The target was a YopX protein domain-containing protein from Kurthia.

Target sequence: MGNYRTGDKVVIRKDLIIDKWYDGLVWCKWKEHLKHLDYAVIVDVYGDGIYMIENGWVISELMIHQDK

Starting antibody Fv, with VH and VL each numbered sequentially: VH: EVQLVESGGGVVQPGRSLRLSCAASGFDVSDYDMHWVRQAPGRGLEWVAVIISSRGTTHYVDSVKGRFTISRDNSKNTLYLQMNSLRAEDTAVYFCASEPEENGPLLEYWGQGTLVTVSS VL: DIQMTQSPSSLSASVGDRVTITCRASQSIRFFLNWYQQKPGKAPNLLIFAARALHSGVPSRFSGSGSGTEFTLTISSLQPEDFAAYYCLQNRSYPYTFGQGTRLEIK

Folding the sequences together gives this model.
Amino acid sequence: MGNYRTGDKVVIRKDLIIDKWYDGLVWCKWKEHLKHLDYAVIVDVYGDGIYMIENGWVISELMIHQDK
Amino acid sequence: EVQLVESGGGVVQPGRSLRLSCAASGFDVSDYDMHWVRQAPGRGLEWVAVIISSRGTTHYVDSVKGRFTISRDNSKNTLYLQMNSLRAEDTAVYFCASEPEENGPLLEYWGQGTLVTVSS
Amino acid sequence: DIQMTQSPSSLSASVGDRVTITCRASQSIRFFLNWYQQKPGKAPNLLIFAARALHSGVPSRFSGSGSGTEFTLTISSLQPEDFAAYYCLQNRSYPYTFGQGTRLEIK
């Protein structure tokens, strides 16, 4: 599961719950400000749906808003 | 500015107790996972204990379980390590460190350490 | 517990050299690996977190690579201030464990 690559602009889901796990990563209170960005830019791809976005935050694909 | 200052180290006989303190400024200790790490003279780093910010849950390295207790006093913004039944192998410089969160741009800070010497 | 095996244990190099330090984990730690630098009598300083991410203020000559069980710290052009001890730390599971360290000495 790896739908994104370096340079992609993504939107963080607004419904993420503090202390809940998303694909082996916890959504912690320090990431809450990411919900308010218009978008975040992928700067590295770890594989298996794990990404670094700008400013060094690591997120999972399950934390990214999917257009429906 | 973030600062961590350890105190309470000294020379003690085996079997005795010491309490280490780590005074924090520039952040609230209740907001961060707080750790103790030690380094025996001329040796490498050894992780000792953590108190987790959200629940106050604690974890320890096996060699100190049942003897050491990590705790915090949020009103004094201070982390503690209560060390009981000290042994010669506990001789080390003890550092406190903050870990603001997993997998993000870490504001990780360390104190300068306090020396504990356990000898007869 | 997860054991971290660091190599080499000591290394002599000259200013300008490219230096590589390796850590191996006894089981997968995915990307939960940090690299620290420690100078004598000082606390460690974070260099790299999440295996590959450069900590703020760390010179770009430092880089991290790897995932799973094998990880590498590289210094692309060694500077005089880089002579220090280096440690990896796994932070995937408690107890957190350090590698035994690498002393980097001037040749």
């Amino acid at each position: 599961m790896g739908n994104y690559r370096t340079g992609d602009k993504v939107v963080i889901r607004k419904d993420l719950i503090i202390d809940k796990w998303y694909d082996g990563l916890v959504w912690c209170k320090w990431k809450e400000h990411l919900k308010h960005l218009d978008y975040a830019v992928i700067v590295d791809v770890y594989g298996d749906g794990i990404y670094m976005i700008e400013n060094g935050w690591v997120i999972s694909e399950l934390m990214i808003h999917q257009d429906k | 500015e973030v600062q961590l200052v350890e105190s309470g180290g000294g020379v003690v006989q085996p079997g005795r107790s010491l309490r280490l303190s780590c005074a924090a400024s520039g952040f609230d200790v209740s907001d961060y996972d707080m750790h103790w790490v030690r380094q025996a003279p001329g040796r490498g780093l050894e992780w000792v204990a953590v108190i987790i910010s959200s629940r106050g849950t604690t974890h320890y390295v096996d060699s100190v379980k049942g003897r050491f207790t990590i705790s915090r006093d949020n009103s004094k913004n201070t982390l503690y390590l209560q060390m009981n039944s000290l042994r010669a192998e506990d001789t080390a410089v003890y550092f406190c460190a903050s870990e603001p969160e997993e997998n993000g741009p870490l504001l990780e800070y360390w104190g300068q350490g306090t020396l504990v010497t356990v000898s007869s | 517990d997860i054991q971290m095996t660091q190599s080499p244990s000591s290394l002599s190099a000259s200013v300008g050299d490219r230096v590589t330090i390796t850590c191996r984990a006894s089981q997968s730690i995915r990307f939960f690996l940090n690299w620290y630098q420690q100078k004598p009598g000082k606390a460690p300083n974070l260099l790299i977190f999440a295996a590959r991410a450069l900590h703020s203020g760390v010179p770009s000559r430092f880089s991290g690579s790897g995932s799973g069980t094998e990880f590498t710290l590289t210094i692309s052009s060694l500077q005089p201030e880089d002579f220090a001890a280096y440690y990896c730390l796994q932070n995937r599971s408690y107890p957190y464990t350090f590698g035994q360290g690498t002393r980097l000495e001037i040749k």

All structures and binding outcomes were computational predictions rather than measurements.

The first candidate, VH Ser54Asn/VL Arg52Gly, was predicted to hurt binding severely. In the starting design, VL Arg52 lay against target Tyr46, whereas VH Ser54 only grazed target Asp19. The candidate could not be placed reliably on the target. Glycine may have removed useful packing and loosened CDR-L2, although its effect was not isolated.

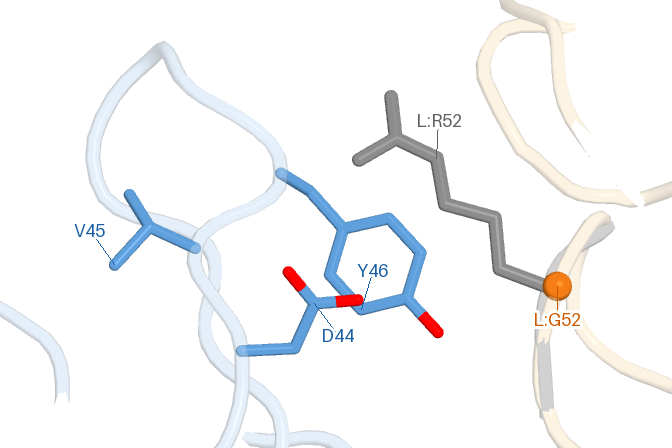
VL Arg52Gly, overlaid on the earlier pose near target Asp44, Val45 and Tyr46, with the old side chain gray, the new residue orange and the target blue. Here and below, any dashes link polar atoms that lie close in one sampled model; the discussion ignores those that don't recur across predictions.

The predicted effect of VH Pro105Thr/VL Phe31Ile, judged against the starting design, was a large reduction in binding. VH Pro105 had rested on target Asn55, Gly56 and Trp57, and VL Phe31 on a hydrophobic patch of target Leu25, Tyr46, Ile50 and Val58. No dependable complex emerged, perhaps because the rigid proline or the broad aromatic ring was missed.

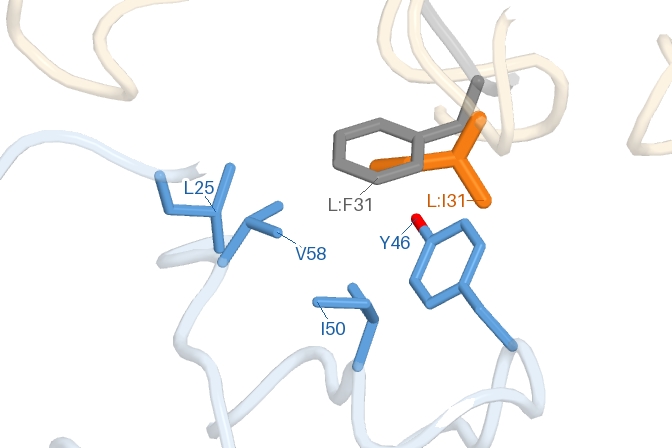
VL Phe31Ile with target Leu25, Tyr46, Ile50 and Val58.

Due to VH Asp31Glu/VH Glu102Gln, the modelled interaction was undermined. VH Asp31 had formed a salt bridge with target Lys29 and touched target Trp30, while VH Glu102 made only marginal contact. Glutamate keeps the charge of aspartate but reaches farther, which might have disturbed the bridge; the new pose was too uncertain to tell.

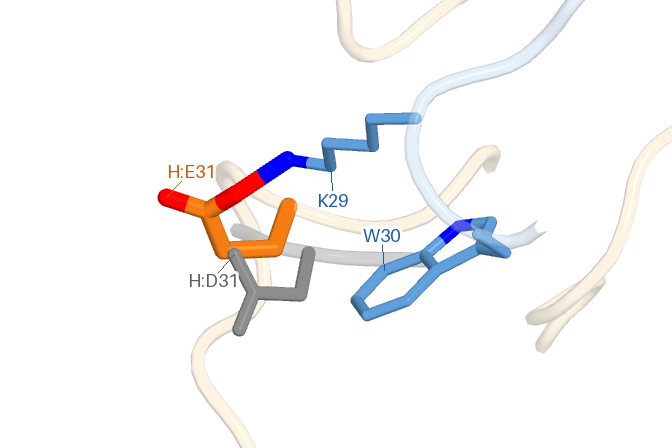
VH Asp31Glu with target Lys29 and Trp30.

The computed outcome of VH Gly104Ser for engagement of the target was a loss. This CDR-H3 glycine had brushed target Gly56 and Trp57, and the serine candidate had no well-defined binding mode. Even a small side chain therefore seemed poorly accommodated in the loop as it then stood.

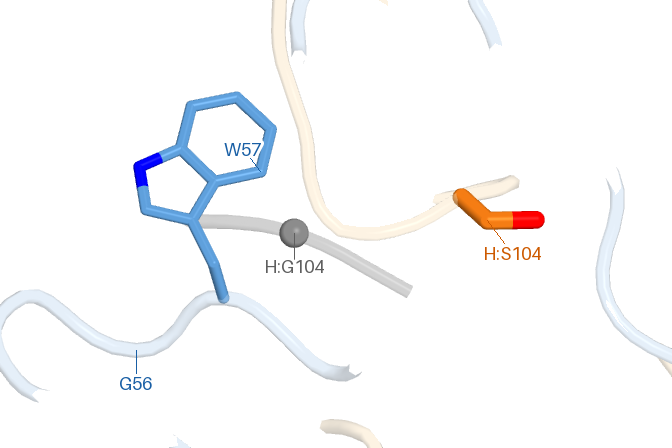
VH Gly104Ser, overlaid on the earlier pose, with target Gly56 and Trp57.

The VH Tyr32Asp/VH Glu101Thr change was expected to weaken binding greatly. Both original residues had packed against target Trp30, with VH Glu101 also reaching target Cys28 and Trp57. The new contacts could not be established. Exchanging an aromatic ring for a short carboxylate beside tryptophan was a plausible cost, but neither substitution was tested alone.

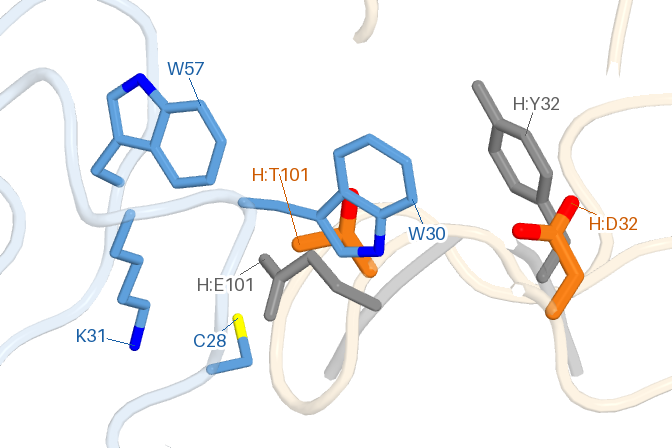
VH Tyr32Asp/VH Glu101Thr with target Cys28, Trp30, Lys31 and Trp57.

The effect of VH Glu101Thr/VL Phe31Trp on predicted binding was a steep reduction, again without a trustworthy pose. The larger indole may have fitted poorly on the hydrophobic patch that VL Phe31 had covered. Because the threonine was shared with the preceding candidate, however, it could equally have contributed.

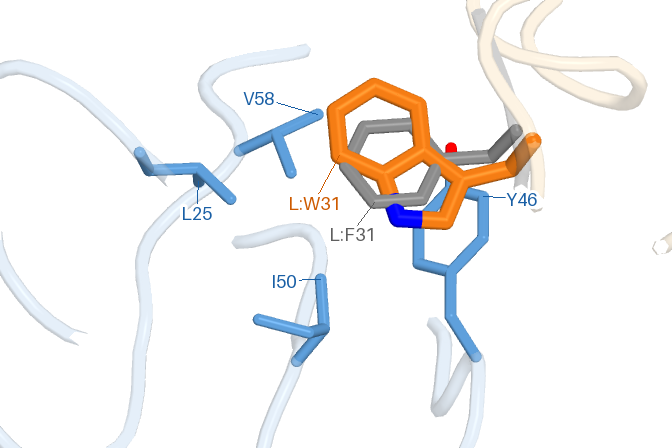
VL Phe31Trp, overlaid on the earlier pose, with target Leu25, Tyr46, Ile50 and Val58.

With VH Gly104Trp/VL Arg52Lys, the computed interaction was badly undermined, and no convincing arrangement was found. Tryptophan may have crowded target Gly56 and Trp57, while lysine, though still positive, lacks the flat guanidinium group that can suit a ring such as that of target Tyr46.

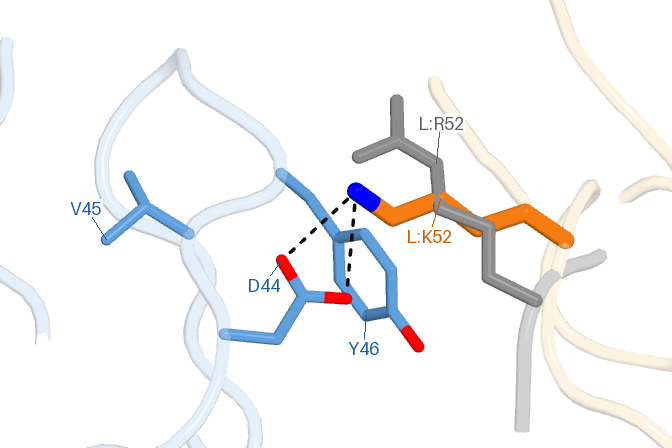
VL Arg52Lys with target Asp44, Val45 and Tyr46.

The outcome of VH Ile52Ser was a predicted loss of engagement. This CDR-H2 isoleucine had no persistent contact with the target, and the candidate's pose was uncertain, so contacts did not explain the result. The starting design remained the current lead.

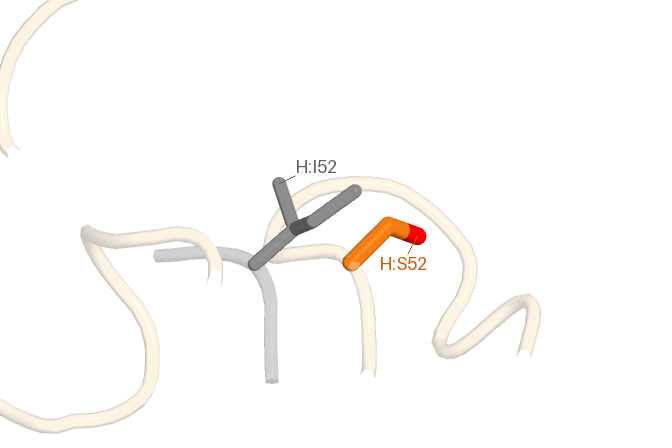
VH Ile52Ser, with no target residue close enough to be drawn.

The VH Gly104Ser/VH Leu107Gln change was predicted to help binding, and both substitutions were carried forward. VH Ser104 now packed against target Trp57, and VH Pro100 gained contact with target Trp30. In exchange, VH Asn103 lost its packing and backbone hydrogen bond with target Val58, and VL Ala53 left target Met52. Since serine alone had been unfavorable, VH Gln107 evidently made the difference in its presence. Neither leucine nor glutamine there contacted the target steadily, suggesting an indirect effect on the shape of CDR-H3.

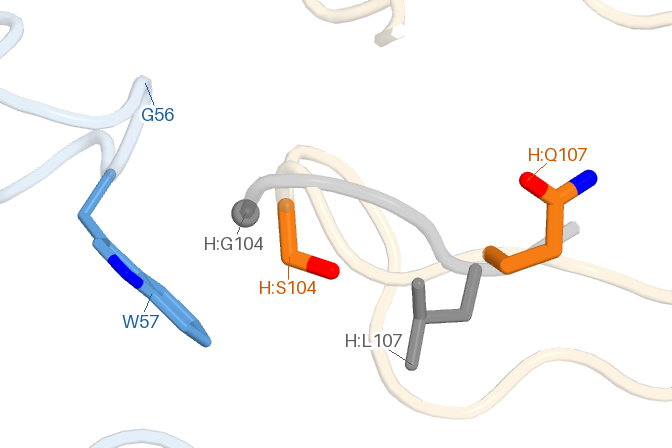
VH Gly104Ser/VH Leu107Gln with target Gly56 and Trp57.

The effect of VL Ala51Ile on modelled binding, judged against the current lead, was an improvement, and it was retained. Alanine had made no stable contact, whereas isoleucine reached target Tyr46. Contact between VL Ala53 and target Met52 returned, although that between VL Phe32 and target Leu25 was lost. The larger aliphatic side chain probably helped by covering more of the tyrosine ring.

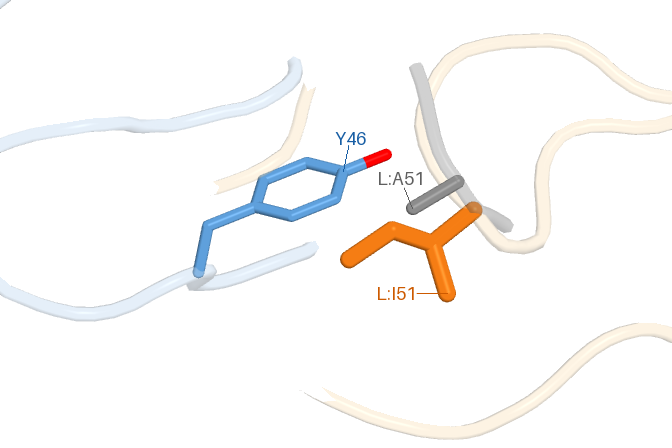
VL Ala51Ile with target Tyr46.

Due to VH Leu106Tyr/VL Phe49Asn, the predicted interaction was strongly undermined. VH Tyr106 met target Trp30 and Trp57 as leucine had, but VL Asn49 gave up the framework phenylalanine's contact with target Gly56. VH Pro100 also lost its hydrogen bond and packing with target Trp30, and VH Glu101 its packing with target Lys31. Either added bulk in CDR-H3 or loss of the framework ring could have shifted the loop.

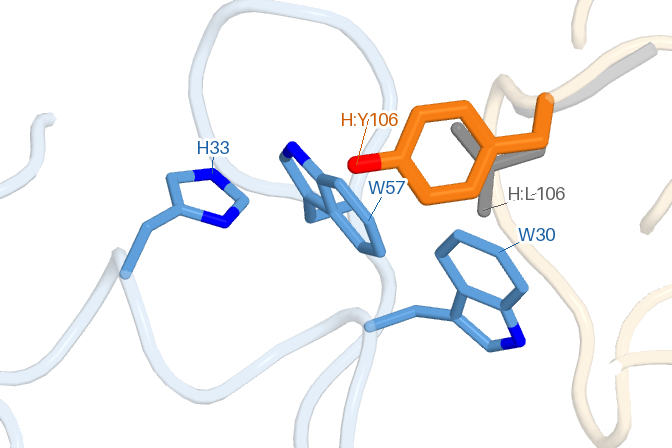
VH Leu106Tyr with target Trp30, His33 and Trp57.

The expected outcome of VH Leu106Met/VL Ile51Pro for engagement was a loss. Methionine preserved the contacts with target Trp30 and Trp57, but proline did not reach target Tyr46. VH Ser104 also parted from target Trp57, while VL Phe32 regained target Leu25. Removal of the isoleucine packing was a likely cause, though methionine could not be cleared.

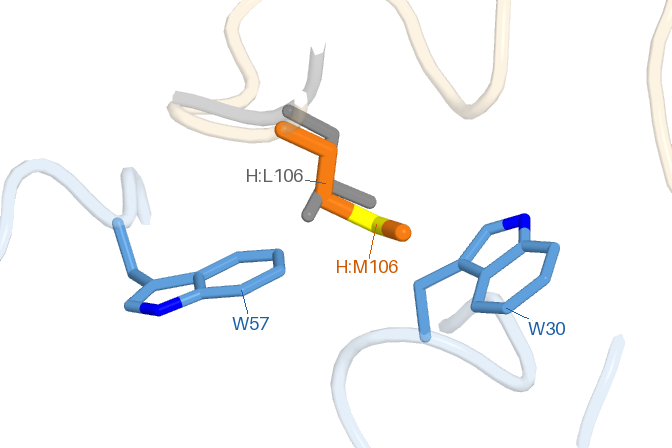
VH Leu106Met with target Trp30 and Trp57.

The VH Glu101Tyr/VL Ala53Ile change hurt predicted binding considerably. VH Tyr101 lay against target Cys28 and Trp30 but lacked the glutamate's salt bridge to target Lys31, while VL Ile53 kept contact with target Met52. VH Glu102 took over the bridge and engaged target Trp57 and Val58, yet VH Pro100 and VH Ser104 disengaged from target Trp30 and Trp57, respectively. The new contacts apparently did not compensate for this rearrangement.

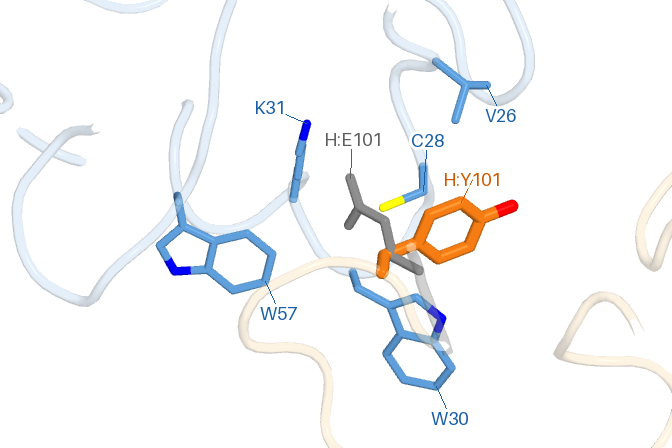
VH Glu101Tyr with target Val26, Cys28, Trp30, Lys31 and Trp57.

The computed effect of VL Arg30His/VL Phe31Pro on binding was roughly neutral, and the current lead was kept. VL Arg30 had formed a salt bridge and a hydrogen bond with target Asp23 and touched target Ile50; histidine instead met target Tyr46 and hydrogen-bonded to target Asp48. Proline retained target Tyr46 and Ile50 but not Leu25 or Val58. Elsewhere, VL Phe32 picked up target Leu25, VH Asp31 gained a backbone hydrogen bond to target Lys29, and VL Ala50 lost its packing on target Tyr46. These gains and losses seemed to balance.

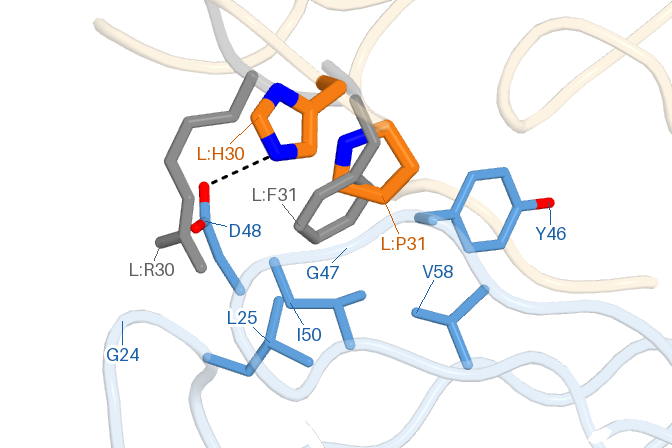
VL Arg30His/VL Phe31Pro with target residues including Leu25, Tyr46, Asp48, Ile50 and Val58.

Due to VH Glu101Thr/VL Phe49Tyr, the modelled interaction was reinforced, and this candidate became the current lead. VH Thr101 relinquished the salt bridge to target Lys31 and sat against target Cys28 and Trp30. VL Tyr49 packed against target Met52 and hydrogen-bonded to the backbone of target Gly56, where phenylalanine had offered only packing. The added hydroxyl was an attractive explanation, but credit could not be divided. The earlier losses involving this threonine may thus have reflected its partner substitutions or the earlier loop.

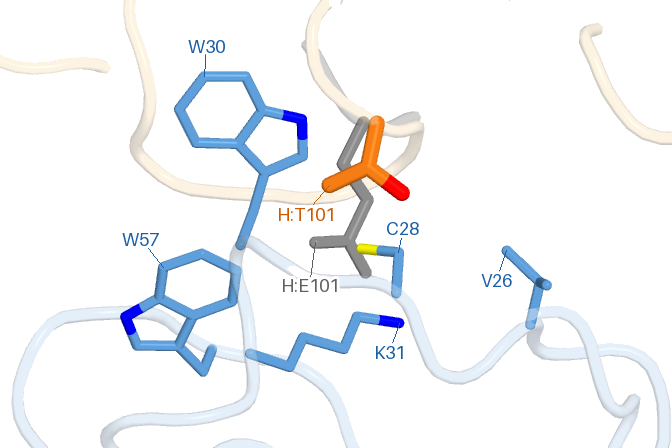
VH Glu101Thr with target Val26, Cys28, Trp30, Lys31 and Trp57.

The predicted outcome of VH Ser104Trp/VL Ala53Leu for engagement was a large loss. The small original side chains had fitted against target Trp57 and Met52, respectively, and their replacements yielded no reliable complex. Crowding was plausible, since bulky residues at each position had accompanied a large loss before, though never as single substitutions.

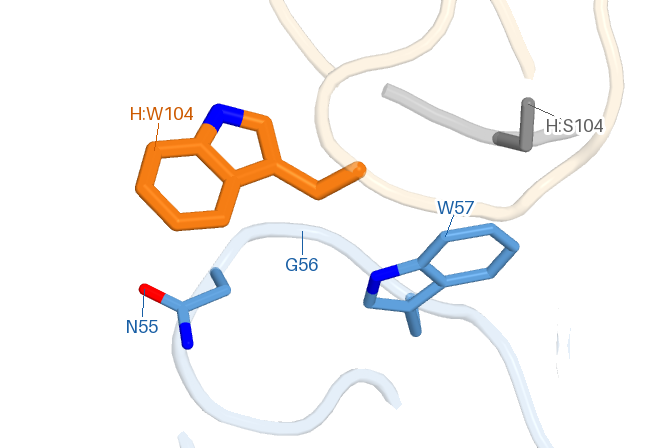
VH Ser104Trp, overlaid on the earlier pose, with target Asn55, Gly56 and Trp57.

The VH Asp31Tyr/VL Phe31Tyr change was computed to hurt binding. VH Tyr31 still touched target Trp30, but a backbone hydrogen bond replaced the salt bridge to target Lys29. VL Tyr31 contacted the same patch as phenylalanine. The cost may have come from the missing charge pair or from a hydroxyl placed among hydrophobic residues.

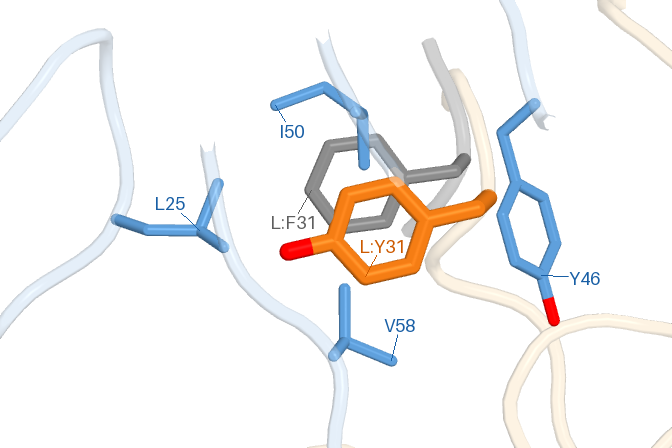
VL Phe31Tyr with target Leu25, Tyr46, Ile50 and Val58.

The best design overall carried VH Glu101Thr/Gly104Ser/Leu107Gln and VL Phe49Tyr/Ala51Ile. It was predicted to bind far better than the starting design, with a confidently modelled interface.

Final sequence: VH: EVQLVESGGGVVQPGRSLRLSCAASGFDVSDYDMHWVRQAPGRGLEWVAVIISSRGTTHYVDSVKGRFTISRDNSKNTLYLQMNSLRAEDTAVYFCASEPTENSPLQEYWGQGTLVTVSS VL: DIQMTQSPSSLSASVGDRVTITCRASQSIRFFLNWYQQKPGKAPNLLIYAIRALHSGVPSRFSGSGSGTEFTLTISSLQPEDFAAYYCLQNRSYPYTFGQGTRLEIK

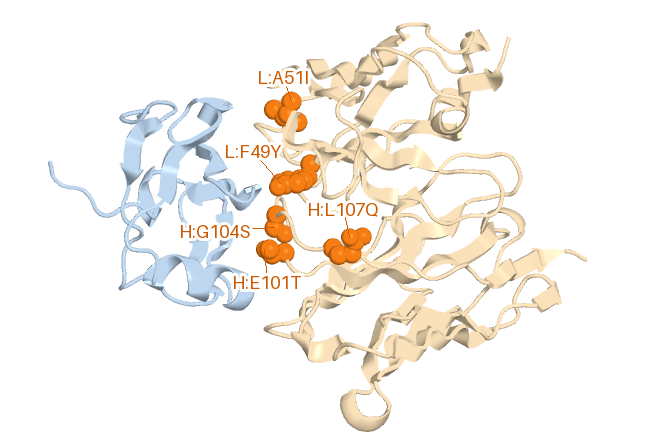
The final complex, with the target pale blue, the binder pale orange and side chains that differ from the start as orange spheres.

Taken together, the predictions favored close packing around the target's aromatic residues. Target Trp30 and Trp57 were covered by aromatic VH Tyr32 and a run of small or aliphatic side chains: VH Pro100, Thr101, Ser104, Pro105 and Leu106, with the serine favored only alongside VH Gln107. Target Tyr46 was surrounded by VL Ala50, Ile51 and Arg52, with isoleucine the best-supported single gain, while VL Phe31 spanned the wider hydrophobic patch. VL Tyr49 and the small VL Ala53 met target Met52, the tyrosine also bonding to the backbone of target Gly56. Complementary charges completed the interface, pairing VH Asp31 with target Lys29, VL Arg30 with target Asp23 and VL Arg52 with target Asp44, although VL positions 30 and 31 tolerated a joint exchange to histidine and proline.

Largely on the evidence of paired substitutions, the predictions disfavored bulky residues at VH positions 101 and 104 and VL position 53, loss of the rings at VH position 32 and VL position 49, and replacement of VH Asp31, VH Pro105, VL Ile51 or VL Arg52. They also favored keeping VH Ile52, even though it made no steady contact with the target.